Biochemist: The target is a Cro/C1-type helix-turn-helix domain protein: MTTTYKKARLRAKLKLADASEIIGIDEKDLGRIEKGIVKPSLFILKRMAYKYRVTTDYLLGVQL

The starting antibody Fv, numbered sequentially along each chain, is: VH: QVQLQQSGPRLVRPSQTLSLTCAISGDPSSSRARIRSWIRQSPSRGLEWLGRTYIRVSGLDDYAVSVKSRITVNPDTSRNQFTLQLNSVTPEDTALYYCARVVIGSLQPSFIFDYWGQGTLVTVSS VL: QSALTQPASVSGSPGQSITISCTGTSSDFGDDDVVSWYQQHPDKAPKVLLYEVSKRASGVSSRFSGSKSGNTASLTISGLQAEDQADYHCSSVLFPITTVFGGGTKLTVL

Structure prediction before any mutation:
């Protein structure tokens, strides 16, 4: 099952290792976020939105 | 032992381009520190981060707003080097310039400067 | 560029404990634990002491500790020694990508 976090990274055409560097967190922790095992902090969520060029609503699966 | 050695001119005239090189040695190839940064220090501004480059990813470099229109940081992985170019300098760009290796934190988006170059005092004057 | 405020100077005697504060006004600073601390001796490059508020860098003495409450981070040096005389800089990352430093604190060991 592909989370919206993983979908956003793949849409940005980034490998997991490269995405971890631009977000600023360890690759294993980014992988765990993408698998739904760990929730991102607010800072990480905002940084993912910025670097992947998506909204935080998209990442969270919120449709308003 | 990771060492960062800086080189470049120490006097630059106003309106010209400041260019500095940082060479990295003793850094194991398995290092997870693939981010490079430039920081400068002056008595009036203290330490001031200028930018960072992600040597594995093109087009996603980060620059301080104050210099974003004038700065480029270029990696040269074939020589284990990276450069700072700061265009259109003024006397306000006079500072002690440092290069640094950057490591990331675990679950916090930290950028940690774990090794620094020796510093290069650059004077901008006529 | 700095959004982080440090006292300009602090002093202490050998054996004492001292604390250096680092205060930010941005909600990003208060919300996240990305504070680092750097020690800088005269004519030397800075050296990382702490990261992620309280984690010690490799080889750093346990006399150095860090904490953060609200918008204020603190560096505490216990058992103050003469070689601790240096400048101390806090650092953080503000949204979206900006690294900032405090103005620096000169520690004098009396």

Structural biologist: All the structures here are computed, so every effect on binding is a prediction rather than a measurement.

Biochemist: In the first trial, can VH S106K out-bind our reference, the starting design?

Structural biologist: No, it is predicted to tie, so serine stays. The serine makes a backbone-to-backbone hydrogen bond with target D26, while lysine only grazes target D26 and D29. Putting a positive charge near these acids produces no salt bridge.

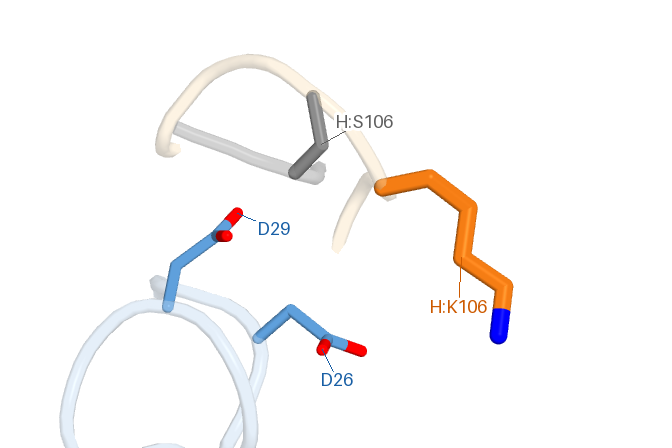
VH S106K beside target D26 and D29, with the old side chain gray, the new one orange and target residues blue. Only one of the repeated predictions is pictured each time, with dashes for its possible hydrogen bonds; the text follows the consensus of the predictions, so the two can differ.

Biochemist: What happens to binding if we go with VH P109Y?

Structural biologist: Predicted binding gets weaker, and we keep proline. This CDR-H3 residue rests against target G24, F43 and I44. Tyrosine keeps the last two but loses G24, which suggests that the compact proline ring fits this surface more closely.

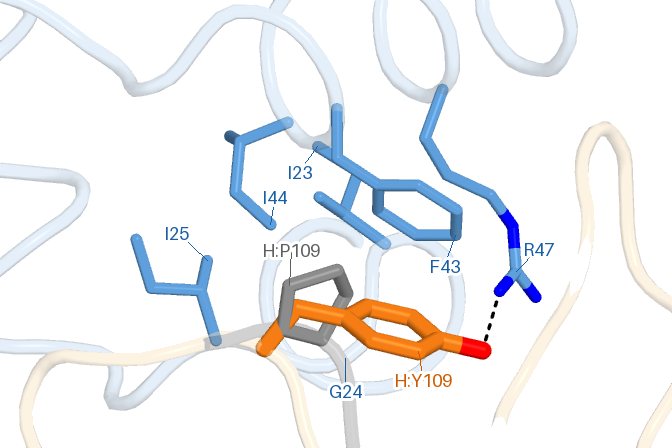
VH P109Y with target G24, F43 and I44.

Biochemist: Is VH L60Y better, worse or the same as the reference?

Structural biologist: Better, by prediction, and it becomes the reference. Leucine in CDR-H2 touches target I22 and makes a backbone hydrogen bond to target K51. Tyrosine keeps both and adds packing against target L14 and K51, so its broad ring probably covers more of this largely nonpolar patch. Elsewhere, target R47 loses its bonds to VH Y54 and D62, along with a close like-charge approach from VH R52.

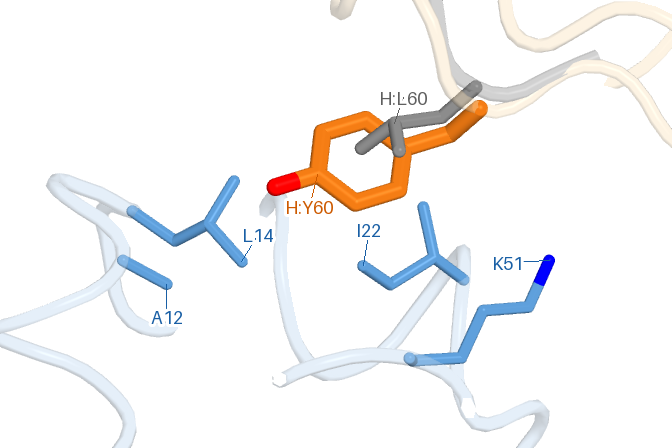
VH L60Y with target L14, I22 and K51.

Biochemist: Can the VH I104K variant out-bind that reference?

Structural biologist: Yes, it is predicted to, and the change carries forward. Isoleucine in CDR-H3 lies against target E21, G24 and I25. Lysine preserves that packing, reaches target S20, forms a salt bridge with E21 and hydrogen-bonds to the I25 backbone. Those polar additions plausibly account for the gain.

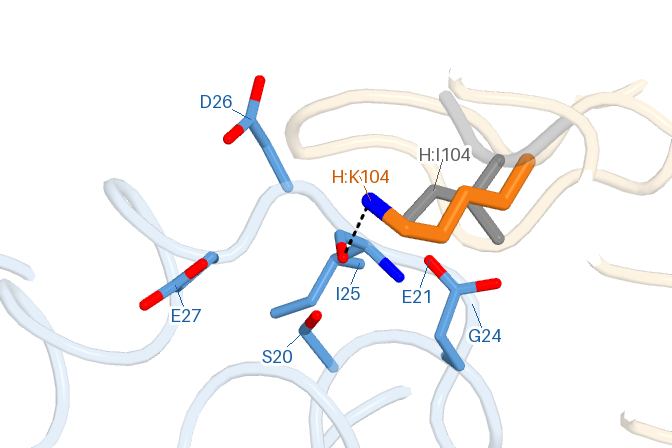
VH I104K with target S20, E21, G24 and I25.

Biochemist: What does VH Y60N do to binding?

Structural biologist: It weakens in the model, so tyrosine stays. Asparagine retains the contact with target I22 and the backbone hydrogen bond to target K51, but gives up the packing against L14 and K51. A small polar side chain seems unable to span the patch.

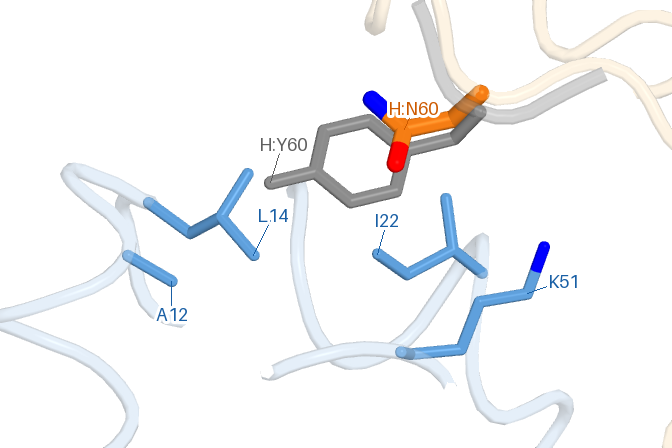
VH Y60N with target L14, I22 and K51.

Biochemist: Does VH F111Y come out better, worse or the same?

Structural biologist: About the same in predicted binding, and the reference stands. Phenylalanine in CDR-H3 leans on target G24 and R47. Tyrosine still meets G24 but trades the R47 packing for a hydrogen bond, apparently an even exchange.

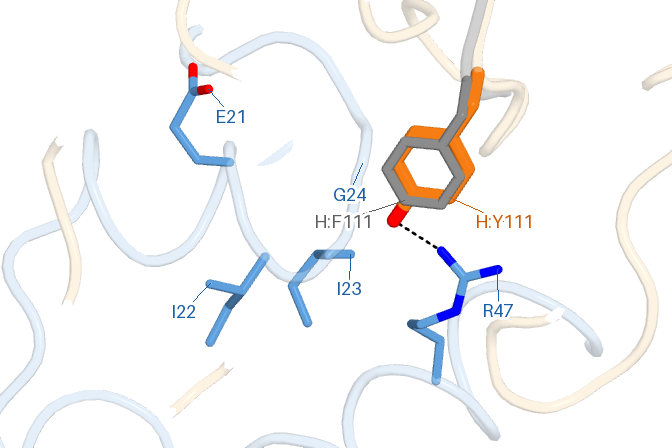
VH F111Y with target G24 and R47.

Biochemist: Can VH R34N, VH K104V and VL V93L together beat the reference?

Structural biologist: Yes, the predictions say so, and all three enter the reference. In CDR-H1, the arginine at this stage only rests against target E21, whereas asparagine adds hydrogen bonds to it through both backbone and side chain. VH V104 gives up lysine's polar bonds and its contact with target S20, but still meets E21, G24 and I25. In CDR-L3, the longer VL L93 settles against target F43 and R47, which valine scarcely reaches. This trial alone cannot divide the credit.

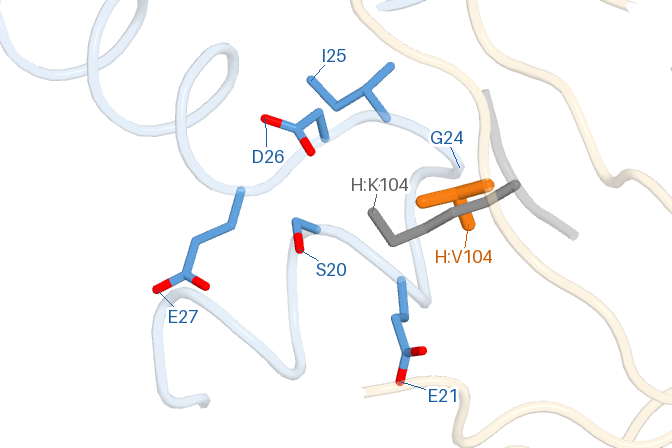
VH K104V with target E21, G24 and I25.

Biochemist: What happens if we go with VH G105Y?

Structural biologist: Computed binding gets weaker, so glycine remains. Its backbone hydrogen-bonds to the backbone of target D26, while tyrosine finds no lasting contact. VH P109 also loses touch with target I25. This part of CDR-H3 may need a shape that a bulky residue disrupts.

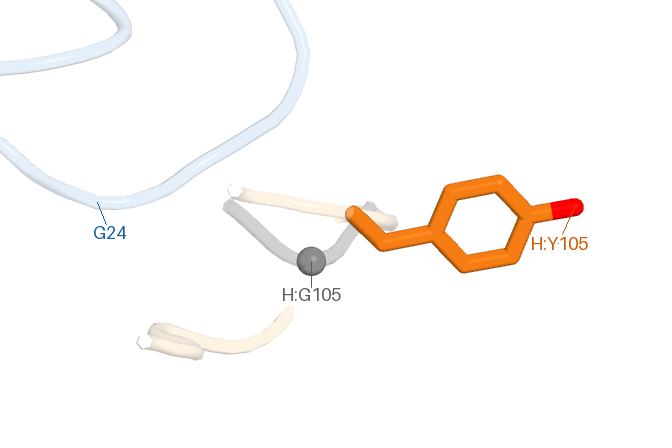
VH G105Y with target G24.

Biochemist: Is VH V104K better, worse or the same as the reference?

Structural biologist: Worse, as modelled, and we keep valine. Both residues lie against target E21, G24 and I25, and lysine regains the S20 contact and E21 salt bridge. However, target E21 loses its backbone hydrogen bond from VH N34 and its packing with VH I35. Lysine outranks isoleucine in the earlier background, but here it may disturb the hold that CDR-H1 has on the same glutamate.

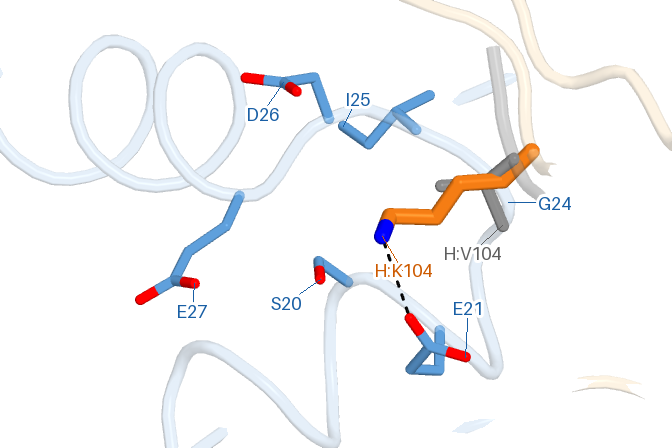
VH V104K with target S20, E21, G24 and I25.

Biochemist: Can the VL D32N variant out-bind the reference?

Structural biologist: No, the prediction is a tie, so aspartate stays. This CDR-L1 residue only brushes target S41, L42 and F43. Asparagine makes fuller contact with F43, as do VL D28 and V34, but the extra packing brings no clear benefit.

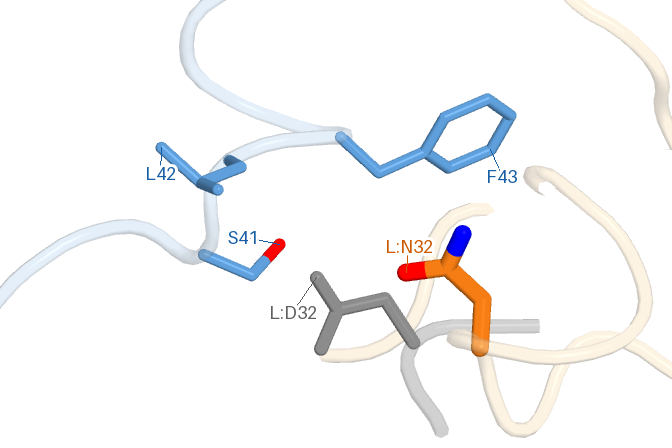
VL D32N with target S41, L42 and F43.

Biochemist: What happens to binding with VH V104Y, S106L and P109Q combined?

Structural biologist: It is predicted to get far weaker, and none is kept. VH Y104 holds target G24 and I25 but loses E21. VH L106 loses the backbone bond to target D26. VH Q109 touches only target F43, where proline also meets I25, I44 and R47. The hydrogen bonds from VH N34 to target E21 disappear too. The fit of CDR-H3 seems broadly disturbed, though no single change can take the blame.

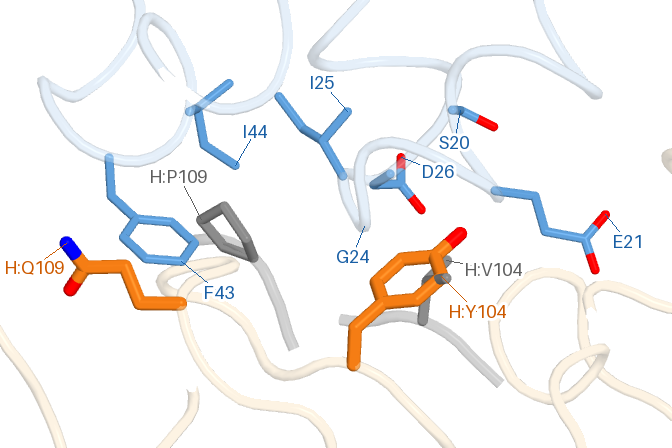
VH V104Y and P109Q with target E21, G24, I25, F43 and I44.

Biochemist: How does VH N34R compare: better, worse or the same?

Structural biologist: About the same by prediction, so asparagine stays. Arginine keeps the packing and backbone hydrogen bond with target E21. It replaces the side-chain hydrogen bond with salt bridges to target D18 and E21 and a bond to the target A17 backbone. Either polar arrangement appears to suit this acidic helix.

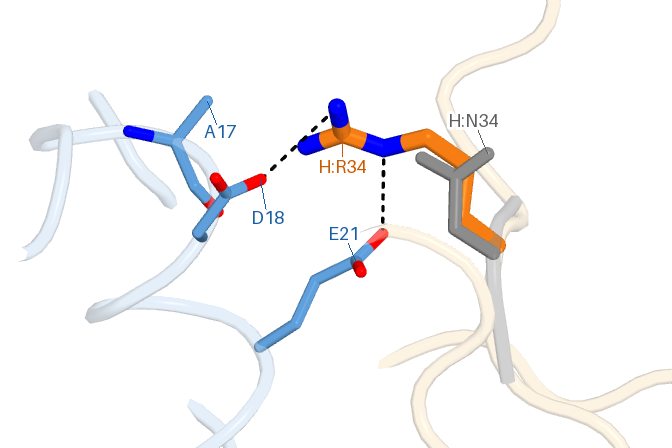
VH N34R with target A17, D18 and E21.

Biochemist: Can VH N34L out-bind the reference?

Structural biologist: No, it falls short in the model and is set aside. Leucine still touches target E21, but both hydrogen bonds are gone. Since it is close to asparagine in size, the missing polar chemistry is the likely cause.

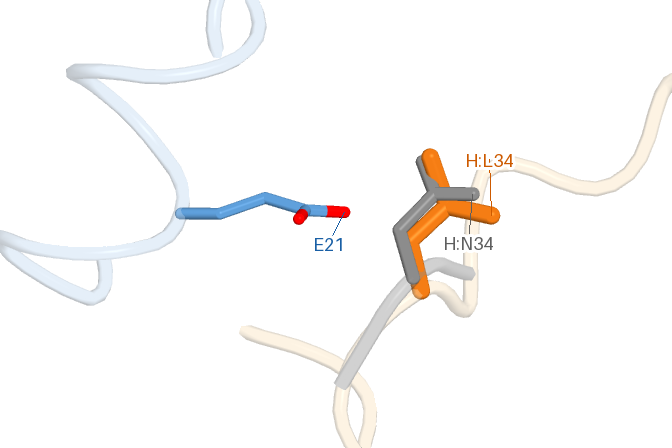
VH N34L with target E21.

Biochemist: What does VH Y54L do to binding?

Structural biologist: It is expected to weaken, so tyrosine remains. The CDR-H2 ring covers target E21 and I22, while leucine reaches only I22. Nearby VH V57 also loses its contact with target I22. The broad ring probably helps seat this loop on the helix.

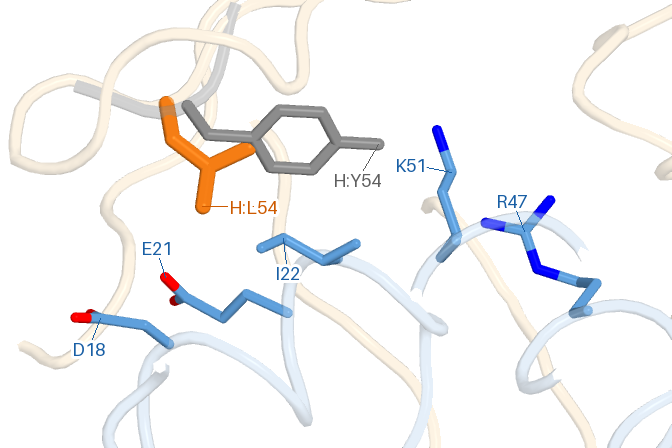
VH Y54L with target E21 and I22.

Biochemist: Is the combination of VH N34R, VH S106G and VL L93V better, worse or the same?

Structural biologist: Worse in predicted binding, so the reference stands. VH R34 forms a salt bridge with target E21 in place of asparagine's hydrogen bonds. VH G106 loses the backbone bond to target D26. VL V93 hardly reaches target F43 and R47, and VL F95 loses its packing against both. Since VH N34R alone ties, the other changes, or their interplay with it, probably carry the cost.

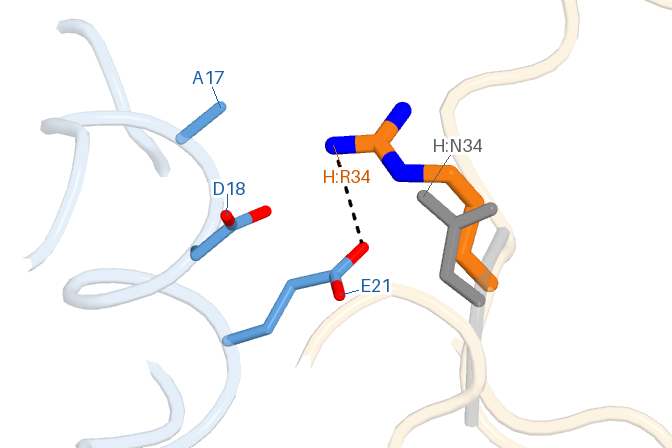
VH N34R with target A17, D18 and E21.

Biochemist: Which design ranks highest overall?

Structural biologist: The one carrying VH R34N, L60Y and I104V with VL V93L, which is predicted to bind far better than the start: VH: QVQLQQSGPRLVRPSQTLSLTCAISGDPSSSRANIRSWIRQSPSRGLEWLGRTYIRVSGYDDYAVSVKSRITVNPDTSRNQFTLQLNSVTPEDTALYYCARVVVGSLQPSFIFDYWGQGTLVTVSS VL: QSALTQPASVSGSPGQSITISCTGTSSDFGDDDVVSWYQQHPDKAPKVLLYEVSKRASGVSSRFSGSKSGNTASLTISGLQAEDQADYHCSSLLFPITTVFGGGTKLTVL

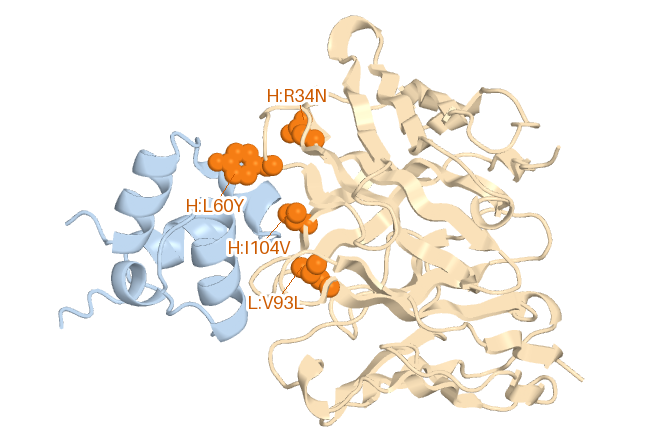
The final complex, with the target pale blue, the binder pale orange and side chains that differ from the start as orange spheres.

Biochemist: So what does this target want from a binder?

Structural biologist: The predictions favor broad aromatic side chains at VH 54 and 60, covering target L14, E21 and I22, and a polar partner for target E21 at VH 34, either asparagine or arginine. In CDR-H3 they favor compact residues: valine at VH 104 against target E21, G24 and I25, glycine at VH 105 along the D26 backbone, and proline at VH 109 against F43 and I44. Leucine at VL 93 reaches target F43 and R47, though its support comes only from combined changes.

They disfavor smaller replacements for the CDR-H2 tyrosines, leucine at VH 34, and bulky rings at VH 105 or 109. An added salt bridge or hydrogen bond need not improve predicted binding, especially when neighboring contacts are lost in exchange.